# Fitting an antibody to a HicA toxin

How does an antibody grip a surface where charged groups lie among greasy ones? Covering hydrocarbon is usually favorable, but a polar group that loses its water needs a new partner. That was the problem posed by a HicA family addiction module toxin from Caldithrix sp. RBG_13_44_9.

The target sequence: MSGRATIDLKVVRKKLRKLGFEEFKGAKHEKWKHPDGRIVMLSRGNQDVGPTLLKSICSQAIIDVHTFLKT

The starting antibody Fv: VH: QVQLQESGGGLVQPRGSLKLSCAASGFDFSNSFMNWVRQAPGKGLEWVARINAKNQNYATYYADSVRDRFTISRDDSQSMLYLQMNNLKTEDTGIYYCVRLDPTGAFDYWGQGTTLTVSS VL: DIQLTQSPSSLAVSAGEKVTMNCKSSQNLSYNKYGINFLAWYRQKPGQSPKLLIYWASERYSGVPDRFTGSGSGTDFTLTISSVQAEDLAVYYCKQLGLRPTFGGGTKLEIK

Structure prediction before any mutation:
Amino acid sequence: MSGRATIDLKVVRKKLRKLGFEEFKGAKHEKWKHPDGRIVMLSRGNQDVGPTLLKSICSQAIIDVHTFLKT
Amino acid sequence: QVQLQESGGGLVQPRGSLKLSCAASGFDFSNSFMNWVRQAPGKGLEWVARINAKNQNYATYYADSVRDRFTISRDDSQSMLYLQMNNLKTEDTGIYYCVRLDPTGAFDYWGQGTTLTVSS
Amino acid sequence: DIQLTQSPSSLAVSAGEKVTMNCKSSQNLSYNKYGINFLAWYRQKPGQSPKLLIYWASERYSGVPDRFTGSGSGTDFTLTISSVQAEDLAVYYCKQLGLRPTFGGGTKLEIK
């Protein structure tokens, strides 16, 4: 269990798009907006998403981690 | 288990004011978007207001019919949602529901409602 | 604002019959190319608060019986009850899931 550390950021982006988020072009940071007003901020340039960052992304998306991973 | 309990409804004269409360329990309130939805007697449902979670800067949104008269607010330390209603009109009469926004964008939990009557 | 028009406004059927009701949106509710339709269905029994039945047009909420089926895409959506039961006496509402959500006017279902 301790050996499973990260998810590819490309996979995270795909899941966000499936949930209805779209990247907001031109922002200083990588920003994703949902039609219902939710905003997710991603760190610039990261390729891997660890457990702490994943929890932060899910908190911003207002979705539990289990549901996000199964999306 | 998720619970939402509204209170503070009553009979008010036109141009009066009233504050509704909603006590929340059984979920992470501070990370939830919360809403008020109303229903006039014998009529359909109308969304009234929304307040986002702390990580979304507590942003607020209002239906045009209540903008500048109603203020949605929250107290995360007490898990309370509020609706301050000023300059009330007879068309504001109805049942007011405290509602949680589900991660899917749907309203997954509704309180039992509290009734506002605006009448002379 | 996005307008939702429900039809019929009311209907009455016998227990065990199939019921179909419709919701039409003034705007496309599939906001991106990945196909999620941002529409939900609610049931409101007499004297009760609304309950979520269907989200994303076709996904059953936890605990909702499989006799309830949501379908449609874009601007045209359908809620089907395959075998109506007495407890299904209610008003049914569709709702779009945007920042400023709006509800349809409702379909009242009566059971003979």

Antibody residues carry the label VH or VL and are numbered sequentially along each chain. Every structure and outcome here came from computer prediction, and none was measured.

## The CDR3 loops and CDR-L1

Trial 1 made the change VL L97→T in CDR-L3, and it scored about level with the starting design, which remained the baseline. Neither antibody could be placed reliably on the toxin, so there were no contacts from which to judge the smaller, more polar side chain.

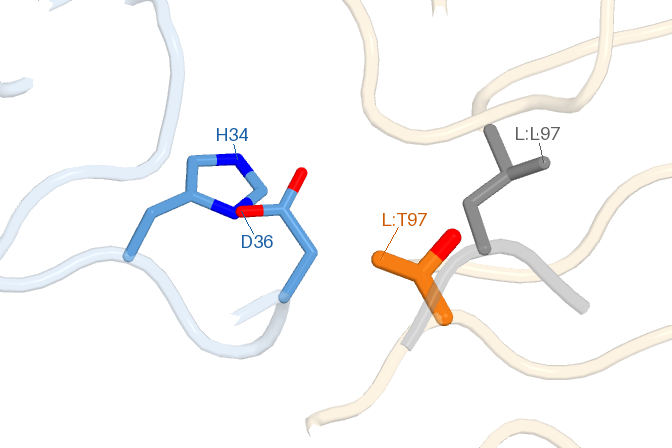
VL L97→T is shown with the old side chain in gray, the new one in orange, and target H34 and D36 in blue. Dashes in these pictures mark polar contacts in a single prediction; the description keeps to bonds found in a majority of the models.

Trial 2 combined VH P103→Y + VL Y31→M, for a large predicted gain. The antibody now took up a well-defined pose. In CDR-H3, VH Y103 lay against target L19, I63 and T67, and its backbone hydrogen-bonded to target R38. In CDR-L1, VL M31 rested on target P35. An aromatic ring suits such a largely nonpolar patch, although the credit could not be divided between the changes. Both entered the baseline.

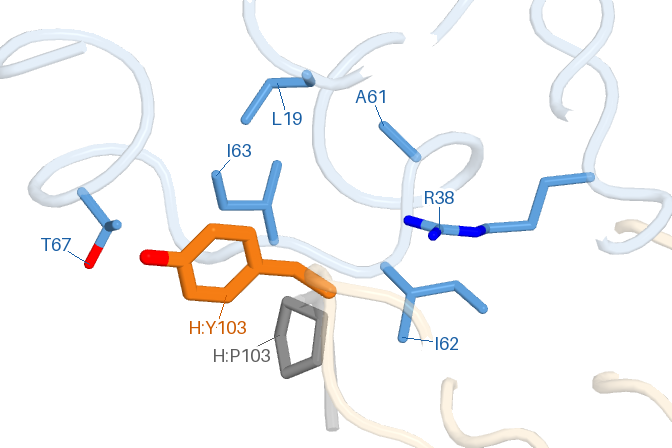
VH P103→Y is shown among target L19, R38, A61, I62, I63 and T67.

In trial 3, VH Y103→P + VL I36→N scored below the baseline. Proline kept the backbone bond to target R38 and the contact with I63, but no longer covered L19 or T67. VL position 36 only grazed the toxin, before and after. New contacts with target H34 and E22 appeared elsewhere without rescuing the design. Losing the ring was a plausible cost, though the asparagine may have contributed.

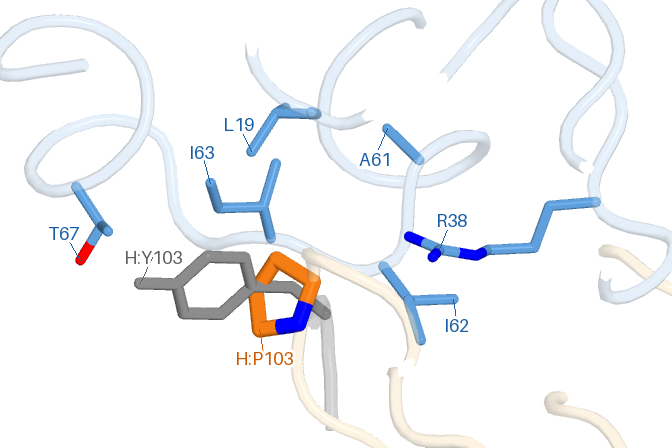
VH Y103→P is shown with target L19, R38, A61, I62, I63 and T67.

## Around the target's P35–D36 loop

For trial 4, VH R50→Y + VL L99→K, the predicted effect was negative. VH R50, in CDR-H2, had hydrogen-bonded to the backbone of target D36. VL L99, in CDR-L3, had leaned on that aspartate and made a backbone-to-backbone bond with target P35. Both replacements merely brushed this loop, and new CDR-L1 packing against target K18 apparently did not compensate. Placing a lysine near an aspartate did not produce a salt bridge.

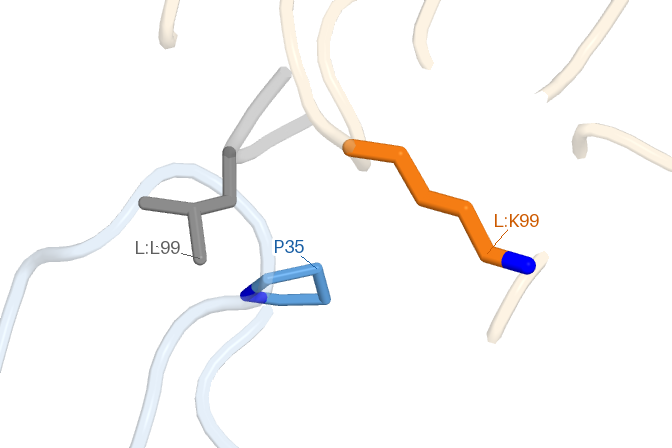
VL L99→K is shown beside target P35, with the old binder laid onto the new pose.

Trial 5, VH N55→H + VH G105→Y, brought a large predicted loss. VH N55, in CDR-H2, had bonded to the backbone of target S59, while VH G105, in CDR-H3, sat just within reach of target D36 and R38. The variant had no dependable pose. A ring might have crowded the space beside the glycine, but the histidine could also have been responsible.

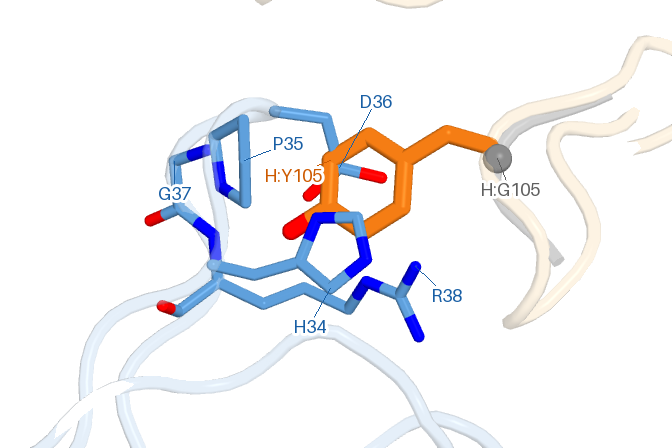
VH G105→Y is shown with target H34 through R38, with the variant laid onto the earlier design's pose.

## CDR-L1 and the heavy-chain loops

Trial 6 paired VL K33→R + VL I36→L in CDR-L1, and the predicted effect was neutral, leaving the baseline as it was. Arginine preserved a backbone bond to target E22 and added a salt bridge to it. Leucine skimmed target K18, L19 and G20, much as isoleucine had. Salt bridges often earn little, because both charges must give up some water, and that may have applied here.

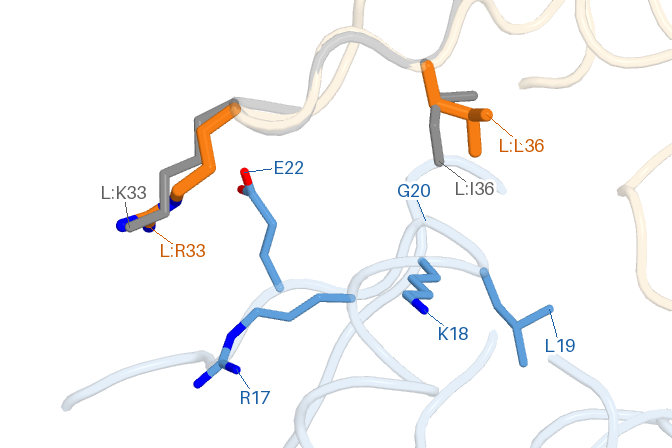
VL K33→R + VL I36→L is shown with target R17, K18, L19, G20 and E22.

With VH G105→L alone, trial 7 scored far below the baseline. Glycine's light touch on target D36 and R38 gave way to a complex with no settled arrangement. This time the position was isolated, and a reasonable inference was that a bulky, greasy side chain fitted poorly against these charged residues.

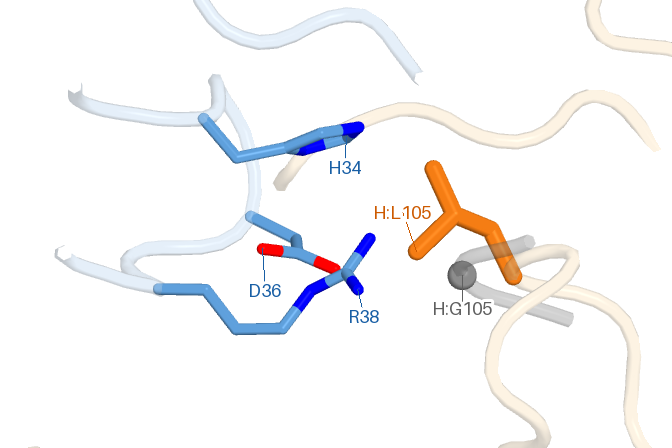
VH G105→L is shown with target H34, D36 and R38.

Trial 8 introduced VH Q56→D + VH Y103→Q, and the result was a predicted loss. VH Q56, in CDR-H2, had hydrogen-bonded to the backbone of target I39 and Q60. Aspartate, which is shorter and lacks the amide donor, held no lasting contact. Glutamine at VH 103 behaved like the earlier proline, keeping target R38 and I63 while giving up L19 and T67. Either change could have explained the outcome.

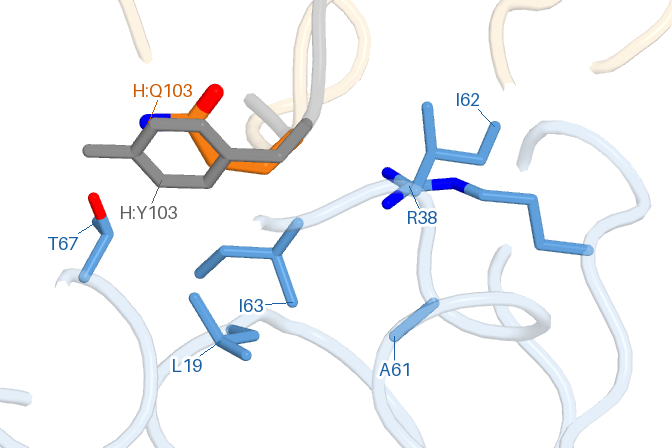
VH Y103→Q is shown among target L19, R38, A61, I62, I63 and T67.

The predicted effect of trial 9, VH R50→L + VL N32→S, was negative. Leucine could not replace arginine's bond to the backbone of target D36. In CDR-L1, serine kept neither asparagine's bond to the backbone of target G20 nor its packing against G20 and E22. The antibody also sat differently on the toxin, so the loss could not be traced to one interaction.

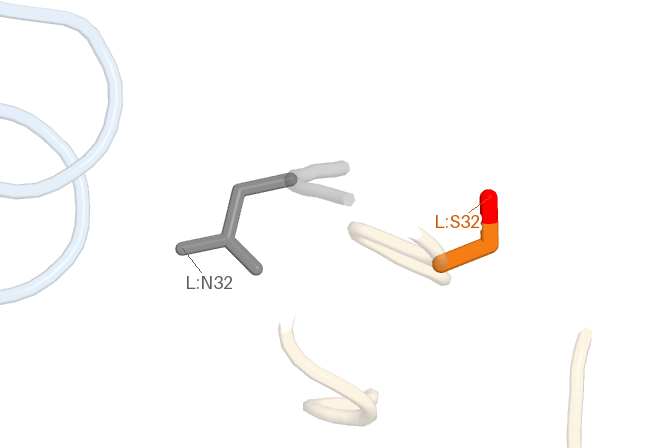
VL N32→S is shown with the old binder laid onto the new pose and no target residue near enough to draw.

Trial 10, VH G105→R, scored far below the baseline. Glycine had lain near target D36, a possible partner for a positive charge, but also near target R38, which would repel one. The variant could not be positioned with confidence. Since uncharged leucine had fared similarly, size was the simpler explanation.

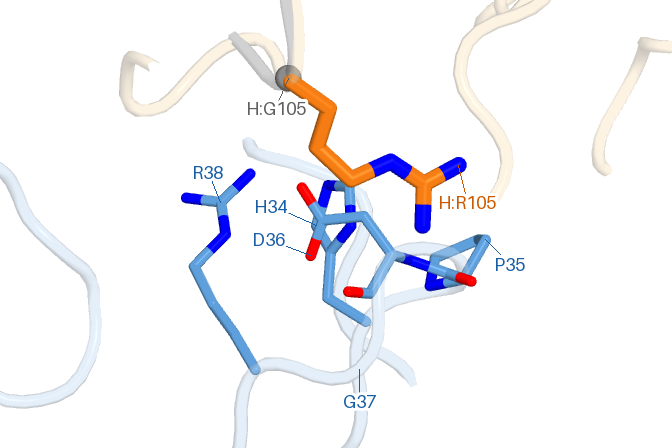
VH G105→R is shown with target H34 through R38, with the variant laid onto the earlier design's pose.

In trial 11, VL Y34→V made no appreciable difference to the prediction and was not kept. This CDR-L1 tyrosine had both packed against target R17 and hydrogen-bonded to it. Valine retained only the packing, while VH L101 picked up a contact with target I62. The bond was perhaps worth little, or the new contact offset its loss.

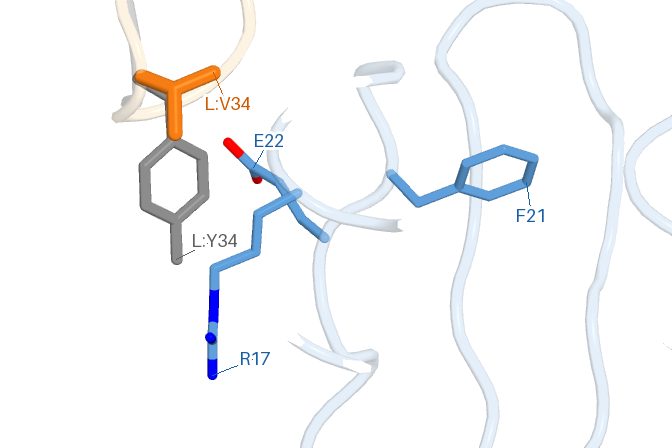
VL Y34→V is shown with target R17, F21 and E22.

Trial 12, VH G105→S, scored above the baseline and replaced it. Where glycine had hardly made contact, serine hydrogen-bonded to target D36 and R38 and nestled against D36. A hydroxyl can donate to a carboxylate and accept from an arginine, and serine was apparently small enough to fit where leucine and arginine had not. Nearby, VH L101 and VH Y103 gained contact with target I62, although VL K33 lost its backbone bond to target E22.

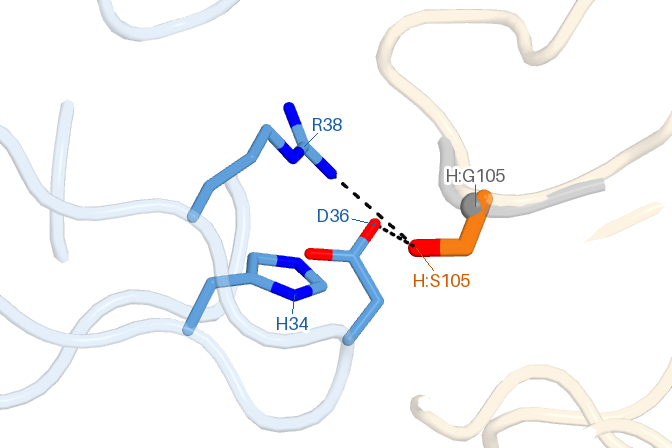
VH G105→S is shown with target H34, D36 and R38.

## The target's L19 region and H34–R38 stretch

Trial 13 tested VL I36→L by itself, with a neutral predicted effect, so isoleucine stayed. In this baseline, isoleucine rested against target L19, whereas leucine only skirted K18, L19 and G20. The prediction seemed indifferent to that difference in branching and fit.

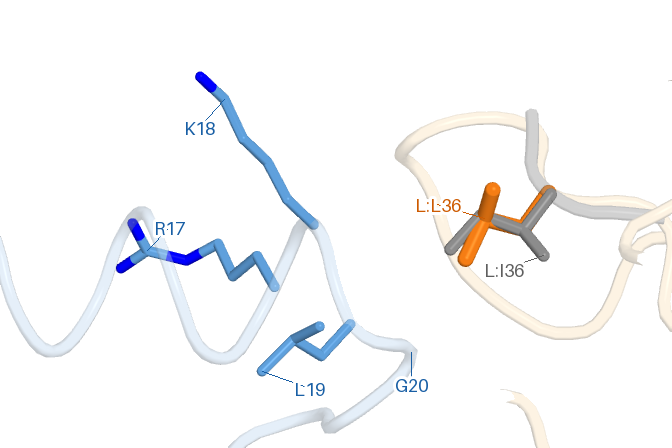
VL I36→L is shown with target R17, K18, L19 and G20.

Trial 14 joined VH S105→Y + VL K33→R and gave a large predicted loss. The serine that had bonded to target D36 and R38 was gone, and no reliable pose remained. VL K33 had had no stable contact to lose, and arginine there had been tolerated in trial 6. Suspicion therefore fell on the tyrosine, in line with every other large residue tried at VH 105.

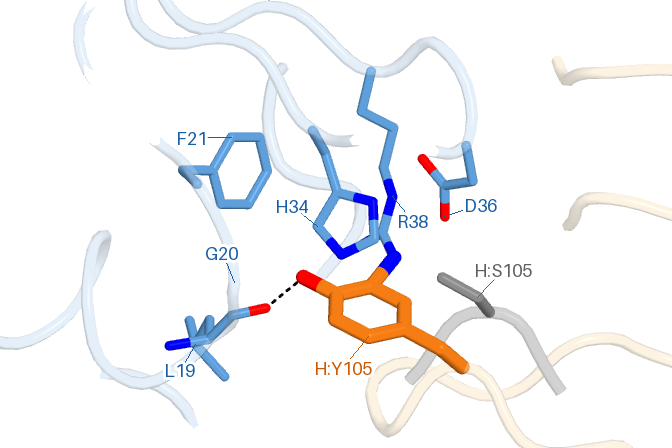
VH S105→Y is shown with target L19, G20, F21, H34, D36 and R38.

In trial 15, VL Y34→F + VL L99→P scored below the baseline. Phenylalanine lay against target R17 just as tyrosine had. Proline still touched target D36, but the backbone bond to target P35 disappeared. Proline has no backbone NH to donate, and VL 34 had already tolerated valine, so the missing bond was the likelier cause, though proline was not tested alone.

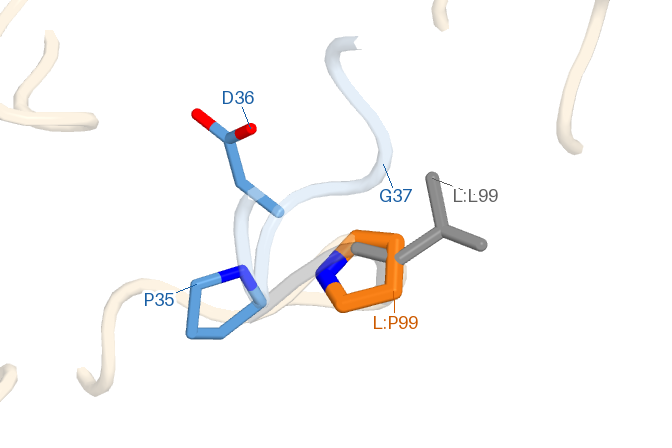
VL L99→P is shown with target P35, D36 and G37.

For trial 16, VL I36→L + VL G98→L, the predicted effect was positive, and both changes entered the baseline. VL 36 packed against target L19 before and after, while VL 98, in CDR-L3, stayed at the fringe of target P35 and D36. These contacts did not explain the gain. Because the first change had been neutral in trial 13, VL L98 was implicated, either by itself or in partnership with VL L36.

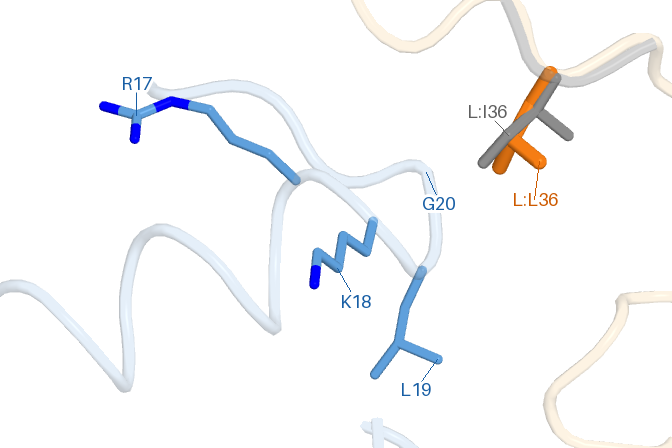
VL I36→L is shown beside target R17, K18, L19 and G20.

## CDR-H2 and CDR-L3

Trial 17, VH Q56→R + VL L97→G, scored about even with the baseline and was not carried forward. Arginine traded glutamine's bonds to the backbone of target I39 and Q60 for packing against I39, which may have compensated. VL 97 made only glancing contact with target D36 as either leucine or glycine.

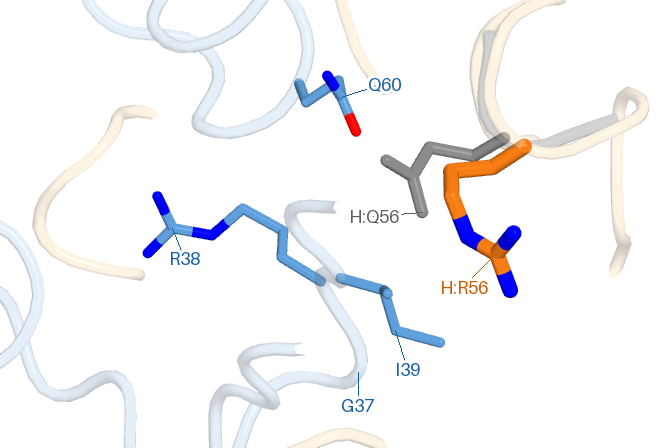
VH Q56→R is shown with target G37, R38, I39 and Q60.

## The whole interface

The best design came from trial 16 and scored far above the start, with a confidently predicted interface. It carried VH P103→Y + VH G105→S + VL Y31→M + VL I36→L + VL G98→L.

The final sequences: VH: QVQLQESGGGLVQPRGSLKLSCAASGFDFSNSFMNWVRQAPGKGLEWVARINAKNQNYATYYADSVRDRFTISRDDSQSMLYLQMNNLKTEDTGIYYCVRLDYTSAFDYWGQGTTLTVSS VL: DIQLTQSPSSLAVSAGEKVTMNCKSSQNLSMNKYGLNFLAWYRQKPGQSPKLLIYWASERYSGVPDRFTGSGSGTDFTLTISSVQAEDLAVYYCKQLLLRPTFGGGTKLEIK

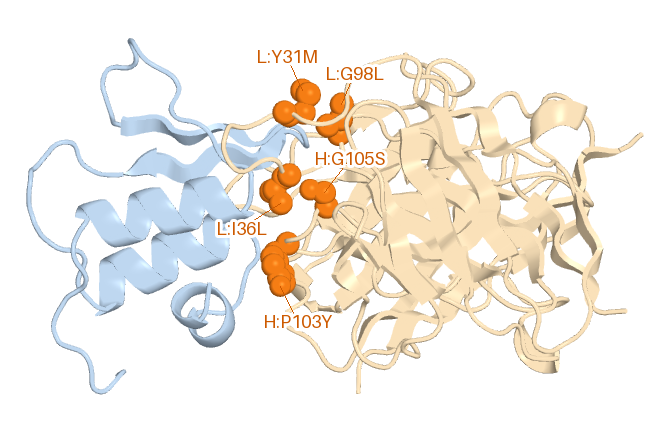
The final complex is shown with the target in pale blue, the binder in pale orange, and side chains that differ from the start as orange spheres.

So what did this target want? In CDR-H3, the predictions favored a broad aromatic side chain at VH 103, spread across target L19, I62, I63 and T67, although that position was only ever changed alongside another. The cleanest evidence favored a small hydroxyl at VH 105, bridging target D36 and R38.

Around that core, the favored designs kept hydrogen bonds to the target's backbone, from arginine at VH 50, asparagine at VL 32 and the main chain of VL L99, all supported by paired changes only. Leucines at VL 36 and VL 98 were favored together, while VL 33, VL 34 and VL 97 appeared more forgiving.

The predictions argued against designs that left VH 56 without a contact or put proline or lysine at VL 99. Most strongly, they argued against bulk at VH 105, whether aliphatic, aromatic or charged.